The target is a DUF1987 domain-containing protein from Crocinitomix.

Target sequence: MQFEIKPTLKTPHVLLNNEDGLILIAGISIPEDPYTFYTPFNQELESYFNQSPTKTVFEFKLEYFNTSSTLVIRNILKFLAEKTNNSDILVKWYYEEYDEDMKVAGEEFDTLIKPLNISLIAVKEFK

Starting minibinder sequence: MMTEEEIIQNLAAKKRVALEYLEAGDKEQYAEKMLEVYDLASEDFGLEKAYTNFEEIEDLARQ

Structure prediction before any mutation:
């Protein structure tokens, strides 16, 4: 089963595919109410890991995110780190080559959140 | 019992200490102190208010 939140001008595209172990957060994250926006996804994420998945690929393809989203993302990554003992989790942090701020954000999360492995992936542009 | 404003001021002060470690090149202490800030923001406010108030915490810490 697939969980989806479609993107808007202020909120990202969110996908969670249980069968393939694929999770995506993409686009722009400046929700006016980040708690209300992210709670359904966080509940679905918890439910997904309660099913003891073997392998998960979690992709962040964010063009921009605001300060309140920083705490949201950090809490998501902390949750994933707690699950690494029982699941193979690969986090991919994508950034556009010219976007130094997004690159630094990914590097900081990789430094802060252990034992989670975060792969930083440069691209020329997001689609 | 701490008010929301007192919680915000306390967390901003803790982040300011973290930023001082970063300026001094002490990445280990920076990381440890930032994890404390993130954890306490969620614990002291609960998630809803933590997300609402985090921008103000960040703004005050950079003053």
């Amino acid at each position: 089963m697939q969980f989806e939140i479609k993107p808007t001008l202020k909120t990202p595209h969110v996908l969670l595919n249980n069968e393939d172990g694929l999770i995506l957060i993409a686009g722009i994250s400046i929700p006016e109410d980040p708690y209300t926006f992210y709670t359904p996804f966080n509940q679905e994420l918890e439910s997904y890991f309660n099913q003891s998945p073997t392998k998960t690929v979690f992709e962040f393809k964010l063009e921009y995110f605001n300060t309140s989203s920083t705490l949201v993302i950090r809490n998501i990554l902390k949750f994933l780190a707690e699950k690494t003992n029982n699941s193979d989790i690969l986090v991919k942090w994508y950034y556009e080559e010219y976007d130094e701020d997004m690159k630094v954000a990914g590097e900081e999360f990789d430094t802060l959140i252990k034992p989670l492995n975060i792969s930083l992936i440069a691209v020329k542009e997001f689609k | 019992m701490m008010t929301e404003e007192e919680i915000i001021q306390n967390l901003a002060a803790k982040k300011r200490v973290a930023l001082e470690y970063l300026e001094a090149g002490d990445k280990e202490q920076y990381a440890e102190k930032m994890l404390e800030v993130y954890d306490l923001a969620s614990e002291d406010f609960g998630l809803e208010k933590a997300y609402t108030n985090f921008e103000e915490i960040e703004d005050l810490a950079r003053q």

Every structure and every effect on binding described here is a computational prediction, not a measurement.

## Variant 1: position 58

The substitution p.Glu58Asp shortens an acidic side chain on binder helix 3 that rests against target Thr67. It is predicted to be helpful, and the variant becomes the working design. Asp58 meets the same threonine, so the contacts do not explain the gain.

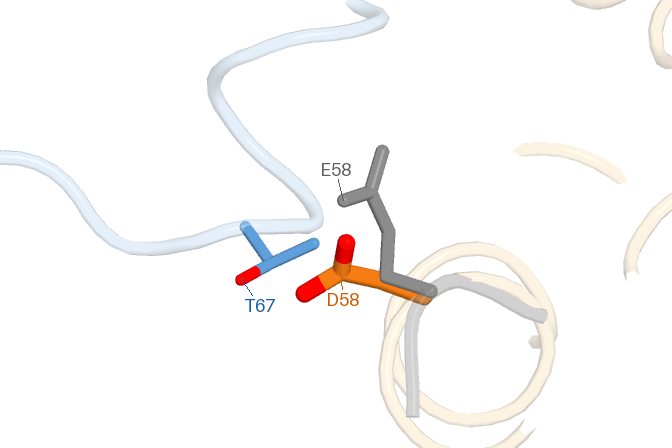
The p.Glu58Asp site beside target Thr67, with the old side chain in gray, the new one in orange and the target in blue. Each close-up shows one of several predicted models, with close polar atoms joined by dashes; the text follows the consensus of the predictions, so the two can differ.

## Variant 2: position 42

On helix 2, p.Ser42Asn replaces a serine that only grazes target Asn75 in the working design. Predicted affinity rises sharply, and the substitution is kept. Asn42 hydrogen-bonds to Asn75, probably because the longer amide comfortably spans a gap at the limit of serine's reach.

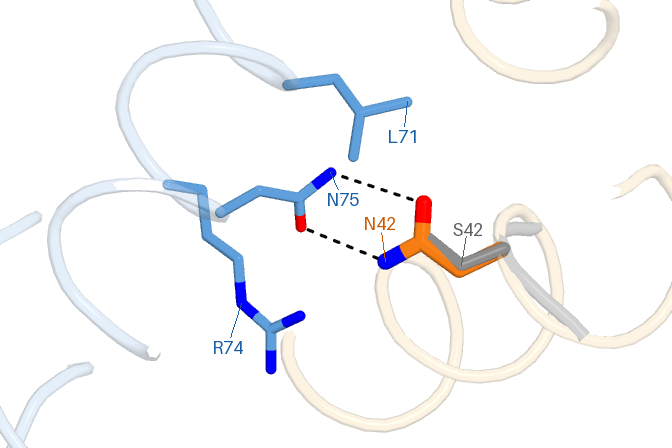
The p.Ser42Asn site with target Leu71, Arg74 and Asn75.

## Variant 3: positions 38 and 48

In p.Tyr38Trp/p.Glu48Lys, the outgoing helix 2 tyrosine lies against target Thr70, Leu71 and Arg74, and the helix 3 glutamate against target Tyr35. The variant ranks far lower and is dropped. Trp38 trades Thr70 for target Leu112, which binder Ala31 now also contacts, while Lys48 stays on Tyr35. The bulky indole may fit poorly, but the two effects cannot be separated.

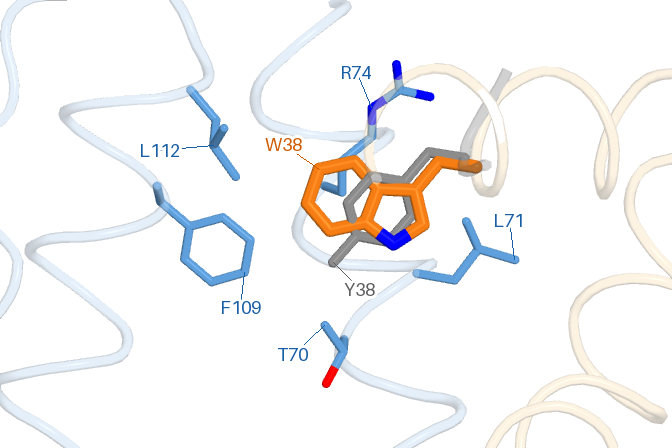
The p.Tyr38Trp site among target Thr70, Leu71, Arg74, Phe109 and Leu112.

## Variant 4: positions 31 and 47

The pair p.Ala31Gly/p.Leu47Phe changes a helix 2 alanine that brushes target Thr111 and Leu112, and a helix 3 leucine seated on target Tyr35. The result is expected to be a much weaker binder and is set aside. Phe47 keeps Tyr35, and Gly31 skims only Leu112. Glycine may loosen the helix, or the ring may be too large for leucine's place.

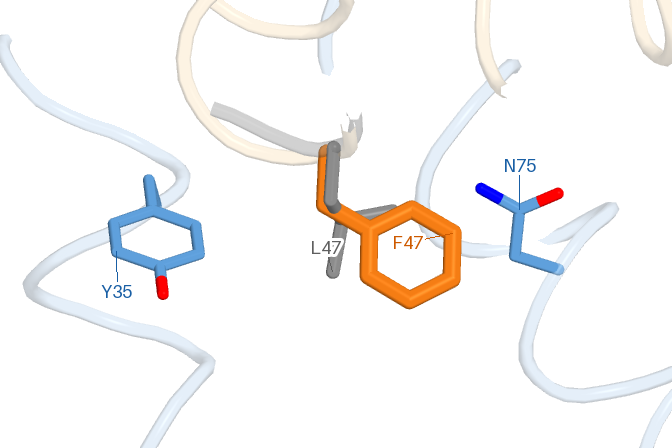
The p.Leu47Phe site with target Tyr35 and Asn75.

## Variant 5: position 38

With p.Tyr38Met, a flexible chain replaces the ring covering target Thr70, Leu71 and Arg74. Predicted affinity falls steeply, so the tyrosine stays. Met38 holds Leu71 and Arg74 but gives up Thr70, suggesting that in this background it loses packing without finding any in return.

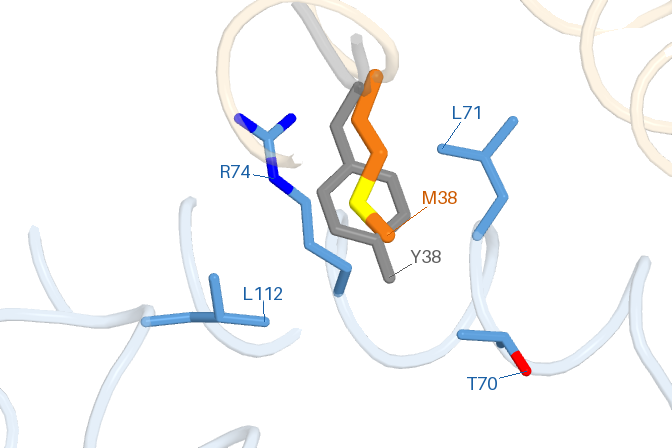
The p.Tyr38Met site with target Thr70, Leu71, Arg74 and Leu112.

## Variant 6: positions 51 and 54

On helix 3, p.Tyr51Phe/p.Phe54Tyr removes a hydroxyl from one ring and adds one to another. Tyr51 nestles among target Pro34, Tyr35, Leu71 and Val72 and hydrogen-bonds to Asn75, while binder Phe54 covers target Thr67 and Leu71. The pair is predicted to be very harmful and is discarded. The binder can no longer be placed reliably. Losing the hydrogen bond or burying a new polar group could each be responsible.

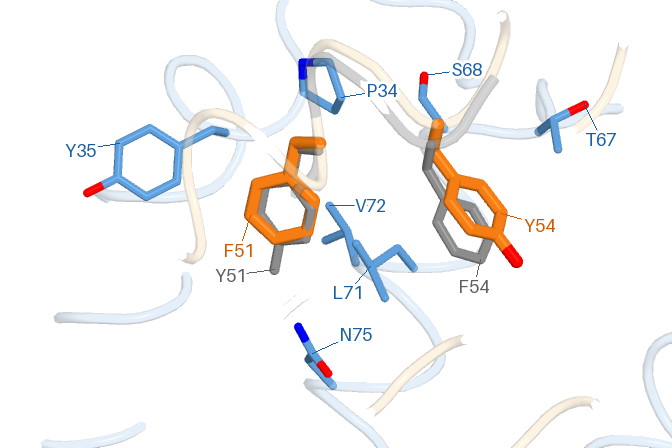
The p.Tyr51Phe/p.Phe54Tyr sites with target Pro34, Tyr35, Thr67, Leu71, Val72 and Asn75.

## Variant 7: position 38

Next, p.Tyr38Val puts a short, branched residue where tyrosine meets target Thr70, Leu71 and Arg74. This variant is predicted to bind far worse and is not kept. There is no dependable model of its contacts, but valine's short reach and modest helix propensity are plausible causes.

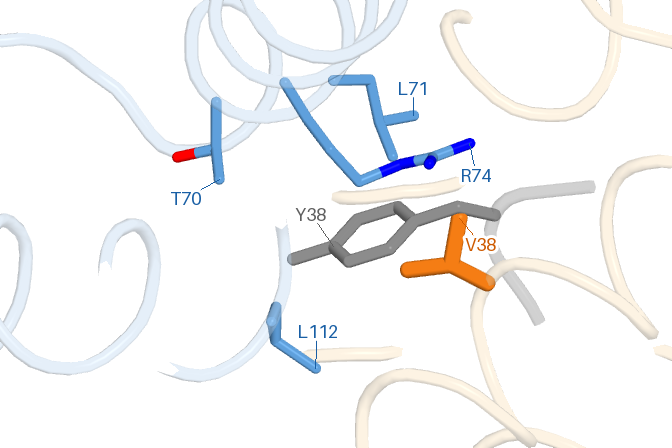
The p.Tyr38Val site with target Thr70, Leu71, Arg74 and Leu112.

## Variant 8: position 30

The substitution p.Tyr30Trp enlarges a helix 2 aromatic that makes only glancing contact with target Glu108. The variant ranks higher and becomes the working design. Trp30 lies across target Glu108, Thr111 and Leu112, so the broader ring probably buries surface that tyrosine leaves uncovered.

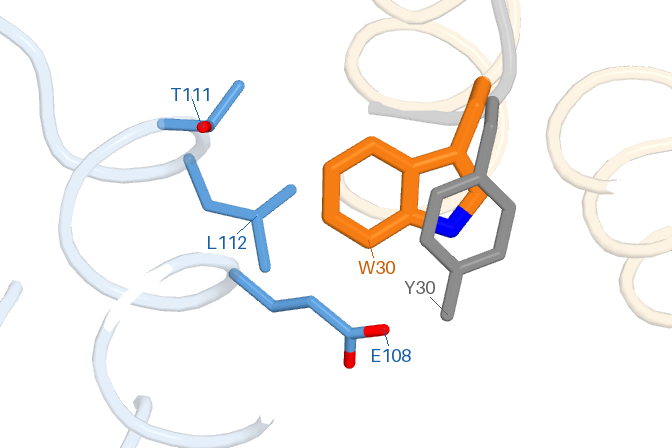
The p.Tyr30Trp site facing target Glu108, Thr111 and Leu112.

## Variant 9: positions 50 and 54

Both parts of p.Ala50Ser/p.Phe54His add polarity to helix 3, where Ala50 just reaches target Leu71 and Phe54 rests on target Thr67 and Leu71. Predicted affinity falls a long way, and neither is retained. The binding geometry becomes uncertain. A reasonable inference is that Leu71 prefers nonpolar neighbors, though neither substitution is tested alone.

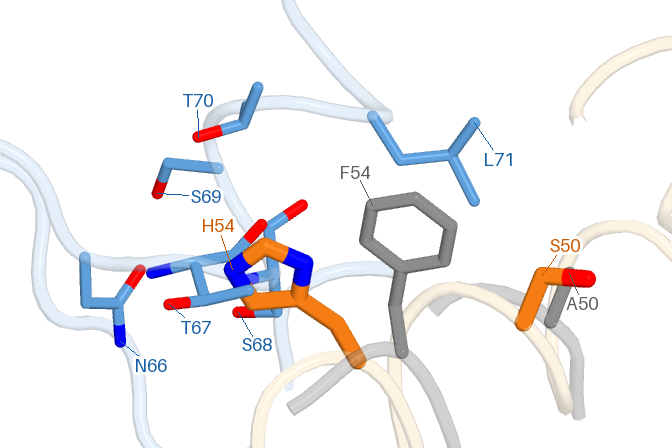
The p.Ala50Ser/p.Phe54His variant overlaid on the earlier design's pose, beside target Asn66 through Leu71.

## Variant 10: position 38

Here p.Tyr38Asp swaps the ring against target Thr70, Leu71 and Arg74 for a small acid. It is predicted to be strongly harmful and is left out. Asp38 touches Leu71 and forms a salt bridge with Arg74, but binder Asp39 loses its own bridge to that arginine, and binder Lys15 comes close to Arg74's like charge. Binder Tyr51 also loses its hydrogen bond to target Asn75, and binder Ala31 and Met34 replace Leu35 against target Leu112. The new ion pair seems to come at the expense of existing interactions.

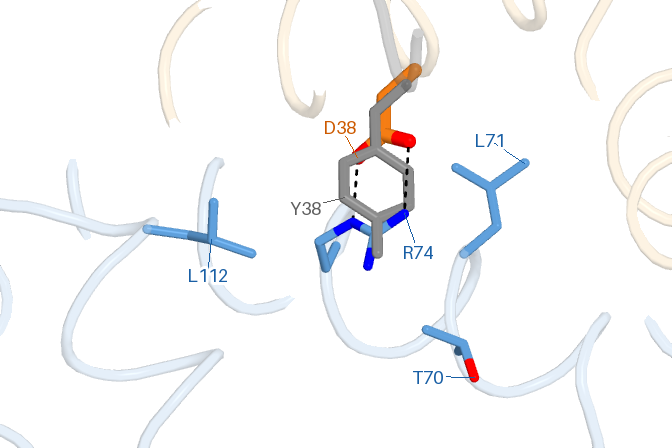
The p.Tyr38Asp site with target Thr70, Leu71, Arg74 and Leu112.

## Variant 11: positions 42 and 50

The combination p.Asn42Gly/p.Ala50Arg removes the amide bonded to target Asn75 and puts a long cation where alanine grazes target Leu71. It ranks far below the working design, which stands. No trustworthy complex emerges. Glycine cannot supply the side-chain hydrogen bond, and arginine may crowd a nonpolar spot, so either could contribute.

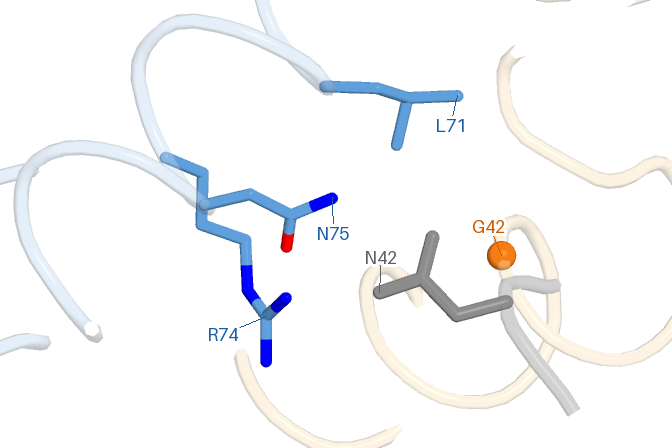
The p.Asn42Gly site with target Leu71, Arg74 and Asn75.

## Variant 12: positions 35 and 38

On helix 2, p.Leu35Thr/p.Tyr38Met changes the leucine touching target Leu112 and the tyrosine touching target Thr70, Leu71 and Arg74. The variant is expected to be a stronger binder, and both substitutions are carried forward. Thr35 only brushes Arg74 and Leu112, while Met38 contacts Leu71, Arg74 and now Leu112. Binder Ala31 also settles against Leu112.

Methionine alone ranks far lower in variant 5, so context matters. The smaller residue at 35 may open a path to Leu112, although Trp30 has also arrived since then and could play a part.

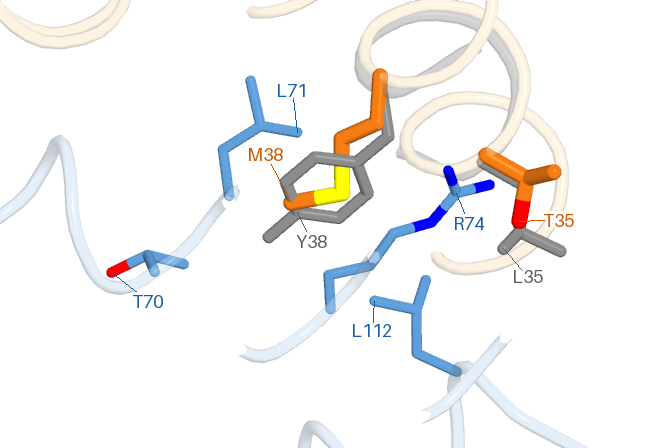
The p.Leu35Thr/p.Tyr38Met sites with target Thr70, Leu71, Arg74 and Leu112.

## Variant 13: position 22

On helix 1, p.Leu22Lys replaces a leucine in marginal contact with target Glu108. Predicted affinity is essentially unchanged, and the working design keeps leucine. Lys22 forms a salt bridge with Glu108, but at the rim of the interface this may only repay the cost of shedding water.

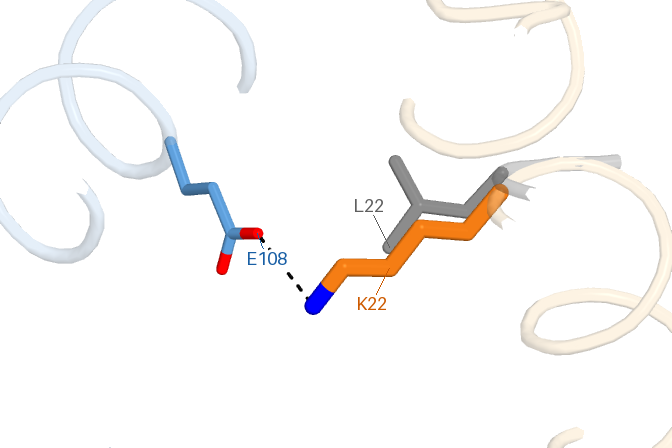
The p.Leu22Lys site beside target Glu108.

## Variant 14: position 48

The charge reversal p.Glu48Arg alters a residue that leans on target Tyr35, near the similarly negative target Asp33. It is predicted to be harmless, with no real gain, and is not adopted. Arg48 keeps Tyr35 and bridges to Asp33, while binder Tyr51 loses its hydrogen bond to target Asn75. These changes may cancel.

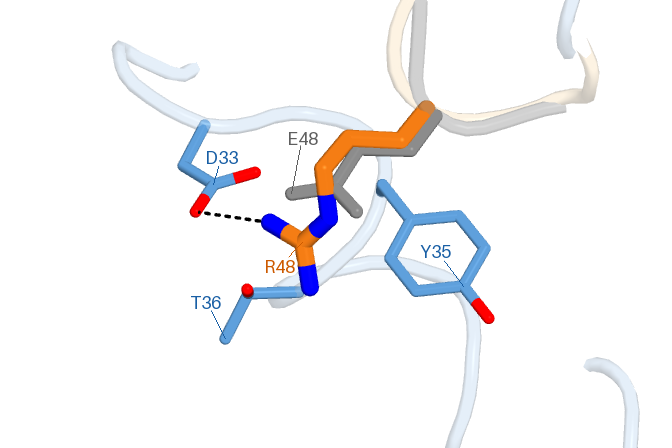
The p.Glu48Arg site with target Asp33, Tyr35 and Thr36.

## Variant 15: position 55

With p.Glu55Asp, another helix 3 glutamate on target Thr67 is shortened. The variant ranks about level, so Glu55 remains. Asp55 still reaches Thr67, which suggests that either length serves here.

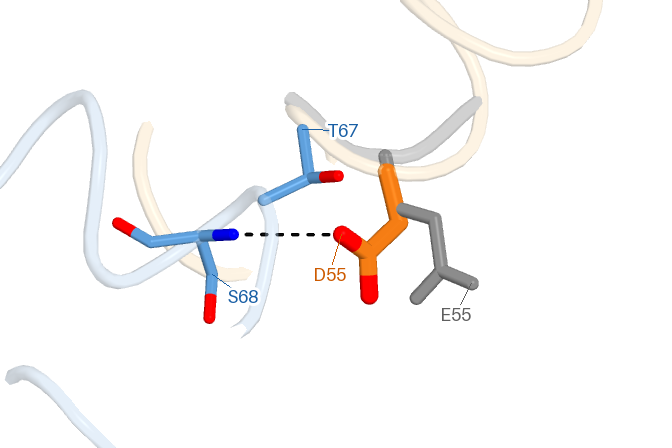
The p.Glu55Asp site with target Thr67 and Ser68.

## Variant 16: positions 31 and 52

The pair p.Ala31Glu/p.Thr52Phe replaces the alanine against target Leu112 and a helix 3 threonine with no consistent target contact. It is predicted to bind much worse and is dropped. The complex is too uncertain to read contacts from. Glu31 might sit badly near the target's nonpolar Leu112 and acidic Glu108, but an effect of Phe52 cannot be excluded.

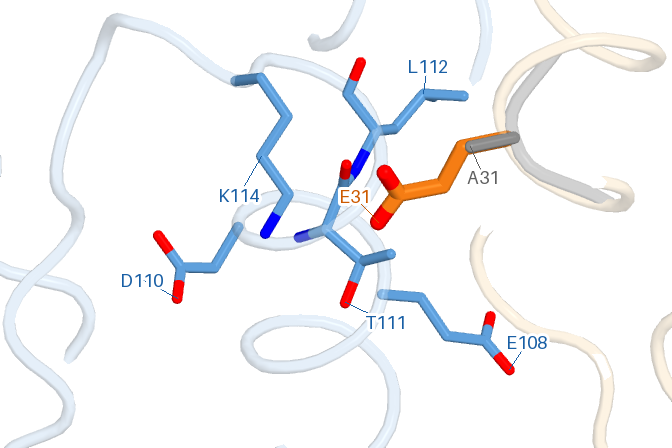
The p.Ala31Glu site, with the variant overlaid on the earlier design's pose, near target Glu108, Asp110, Thr111, Leu112 and Lys114.

## Variant 17: positions 31 and 47

In p.Ala31Tyr/p.Leu47Tyr, tyrosines replace the alanine on target Leu112 and the leucine on target Tyr35. Predicted affinity falls heavily, leaving the working design as it is. No reliable binding arrangement is found. Crowding at either site is plausible, although size would not be the whole story at 31 if glycine also contributes to the loss in variant 4.

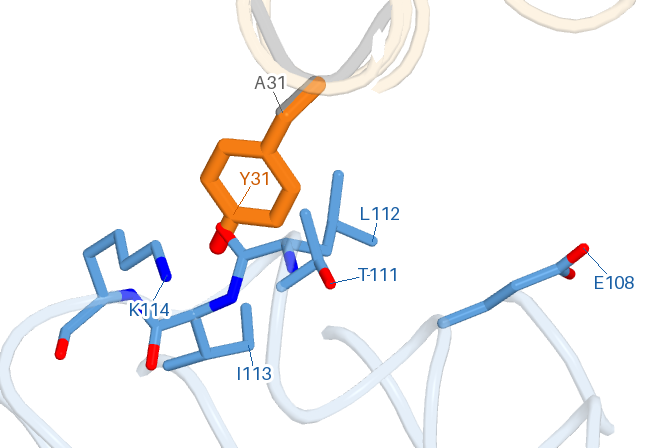
The p.Ala31Tyr site, with the variant overlaid on the earlier design's pose, near target Glu108 and Thr111 through Lys114.

## Variant 18: position 39

The substitution p.Asp39Thr removes the helix 2 carboxylate that forms a salt bridge with target Arg74. This variant is expected to be a far weaker binder and is rejected. Its position on the target is unresolved. The lost charge pairing is the likeliest cause, perhaps compounded by a branched side chain in the helix.

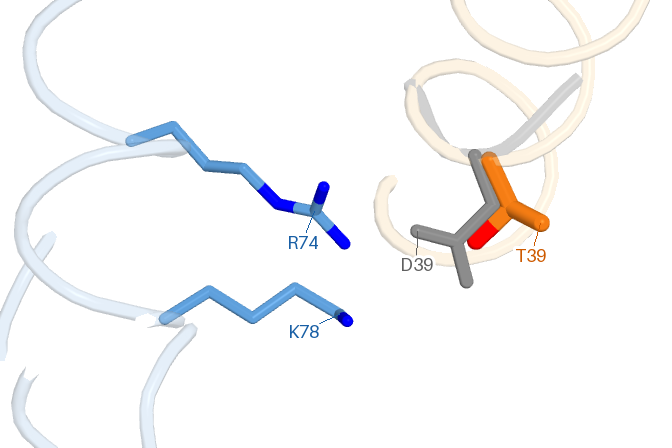
The p.Asp39Thr variant overlaid on the earlier design's pose, with target Arg74 and Lys78.

## Variant 19: position 54

With p.Phe54Leu, a smaller aliphatic group replaces the ring on target Thr67 and Leu71. The variant ranks much lower, and phenylalanine stays. Leu54 touches the same residues and binder Glu55 picks up target Ser68, but the hydrogen bond from binder Tyr51 to target Asn75 disappears. The ring may fill this space better and help hold helix 3 in position.

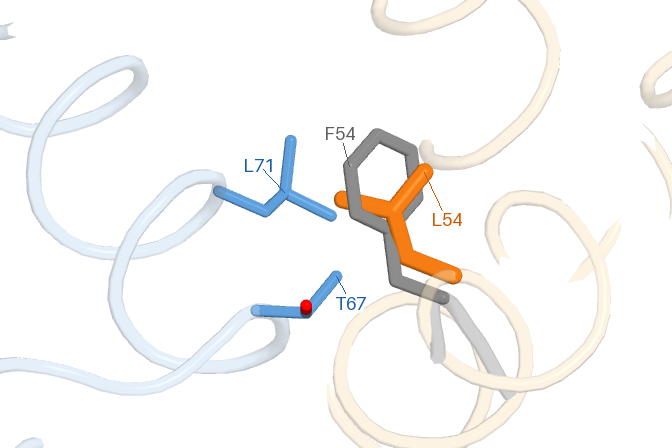
The p.Phe54Leu site with target Thr67 and Leu71.

## The final design

The best design overall is variant 12, which carries p.Tyr30Trp/p.Leu35Thr/p.Tyr38Met/p.Ser42Asn/p.Glu58Asp. It is predicted to bind far better than the starting design, and its interface is modelled with confidence.

Final sequence: MMTEEEIIQNLAAKKRVALEYLEAGDKEQWAEKMTEVMDLANEDFGLEKAYTNFEEIDDLARQ

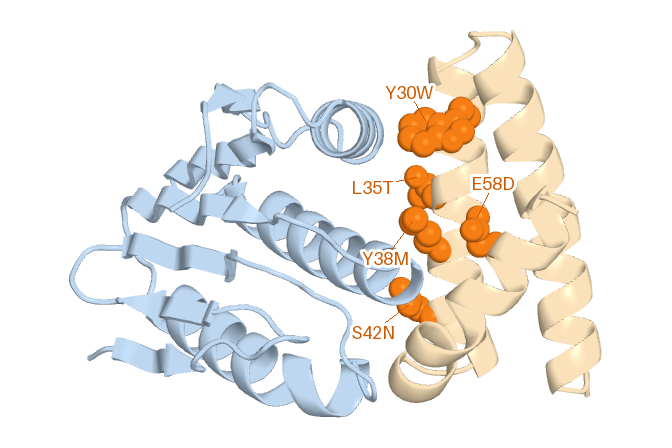
The final complex, with the target in pale blue, the binder in pale orange and side chains that differ from the start as orange spheres.

## What this target wants from a binder

The predictions favor nonpolar packing around target Leu71, supplied by binder Met38, Tyr51 and Phe54, with binder Leu47 on target Tyr35. Position 54 appears to need its ring, since even leucine is a poor replacement. At the patch around target Leu112, they favor a broad aromatic at binder position 30 with alanine at 31. Position 38 depends on its neighbors: tyrosine outranks every alternative tried beside Leu35, whereas methionine is favored together with Thr35 and Trp30.

The favored polar interactions flank this core. Binder Asn42 and Tyr51 hydrogen-bond to target Asn75, and binder Asp39 pairs with target Arg74. Near target Thr67, aspartate is preferred to glutamate at 58, and either acid serves at 55. Extra salt bridges from binder positions 22 and 48 bring no predicted gain.

The predictions argue against replacing Asp39 with threonine or putting a competing acid at 38. They also disfavor polar residues at 50 and 54, glycine at 31 or 42, large residues at 31 and aromatics at 47, though those warnings rest on paired substitutions whose separate effects are unknown.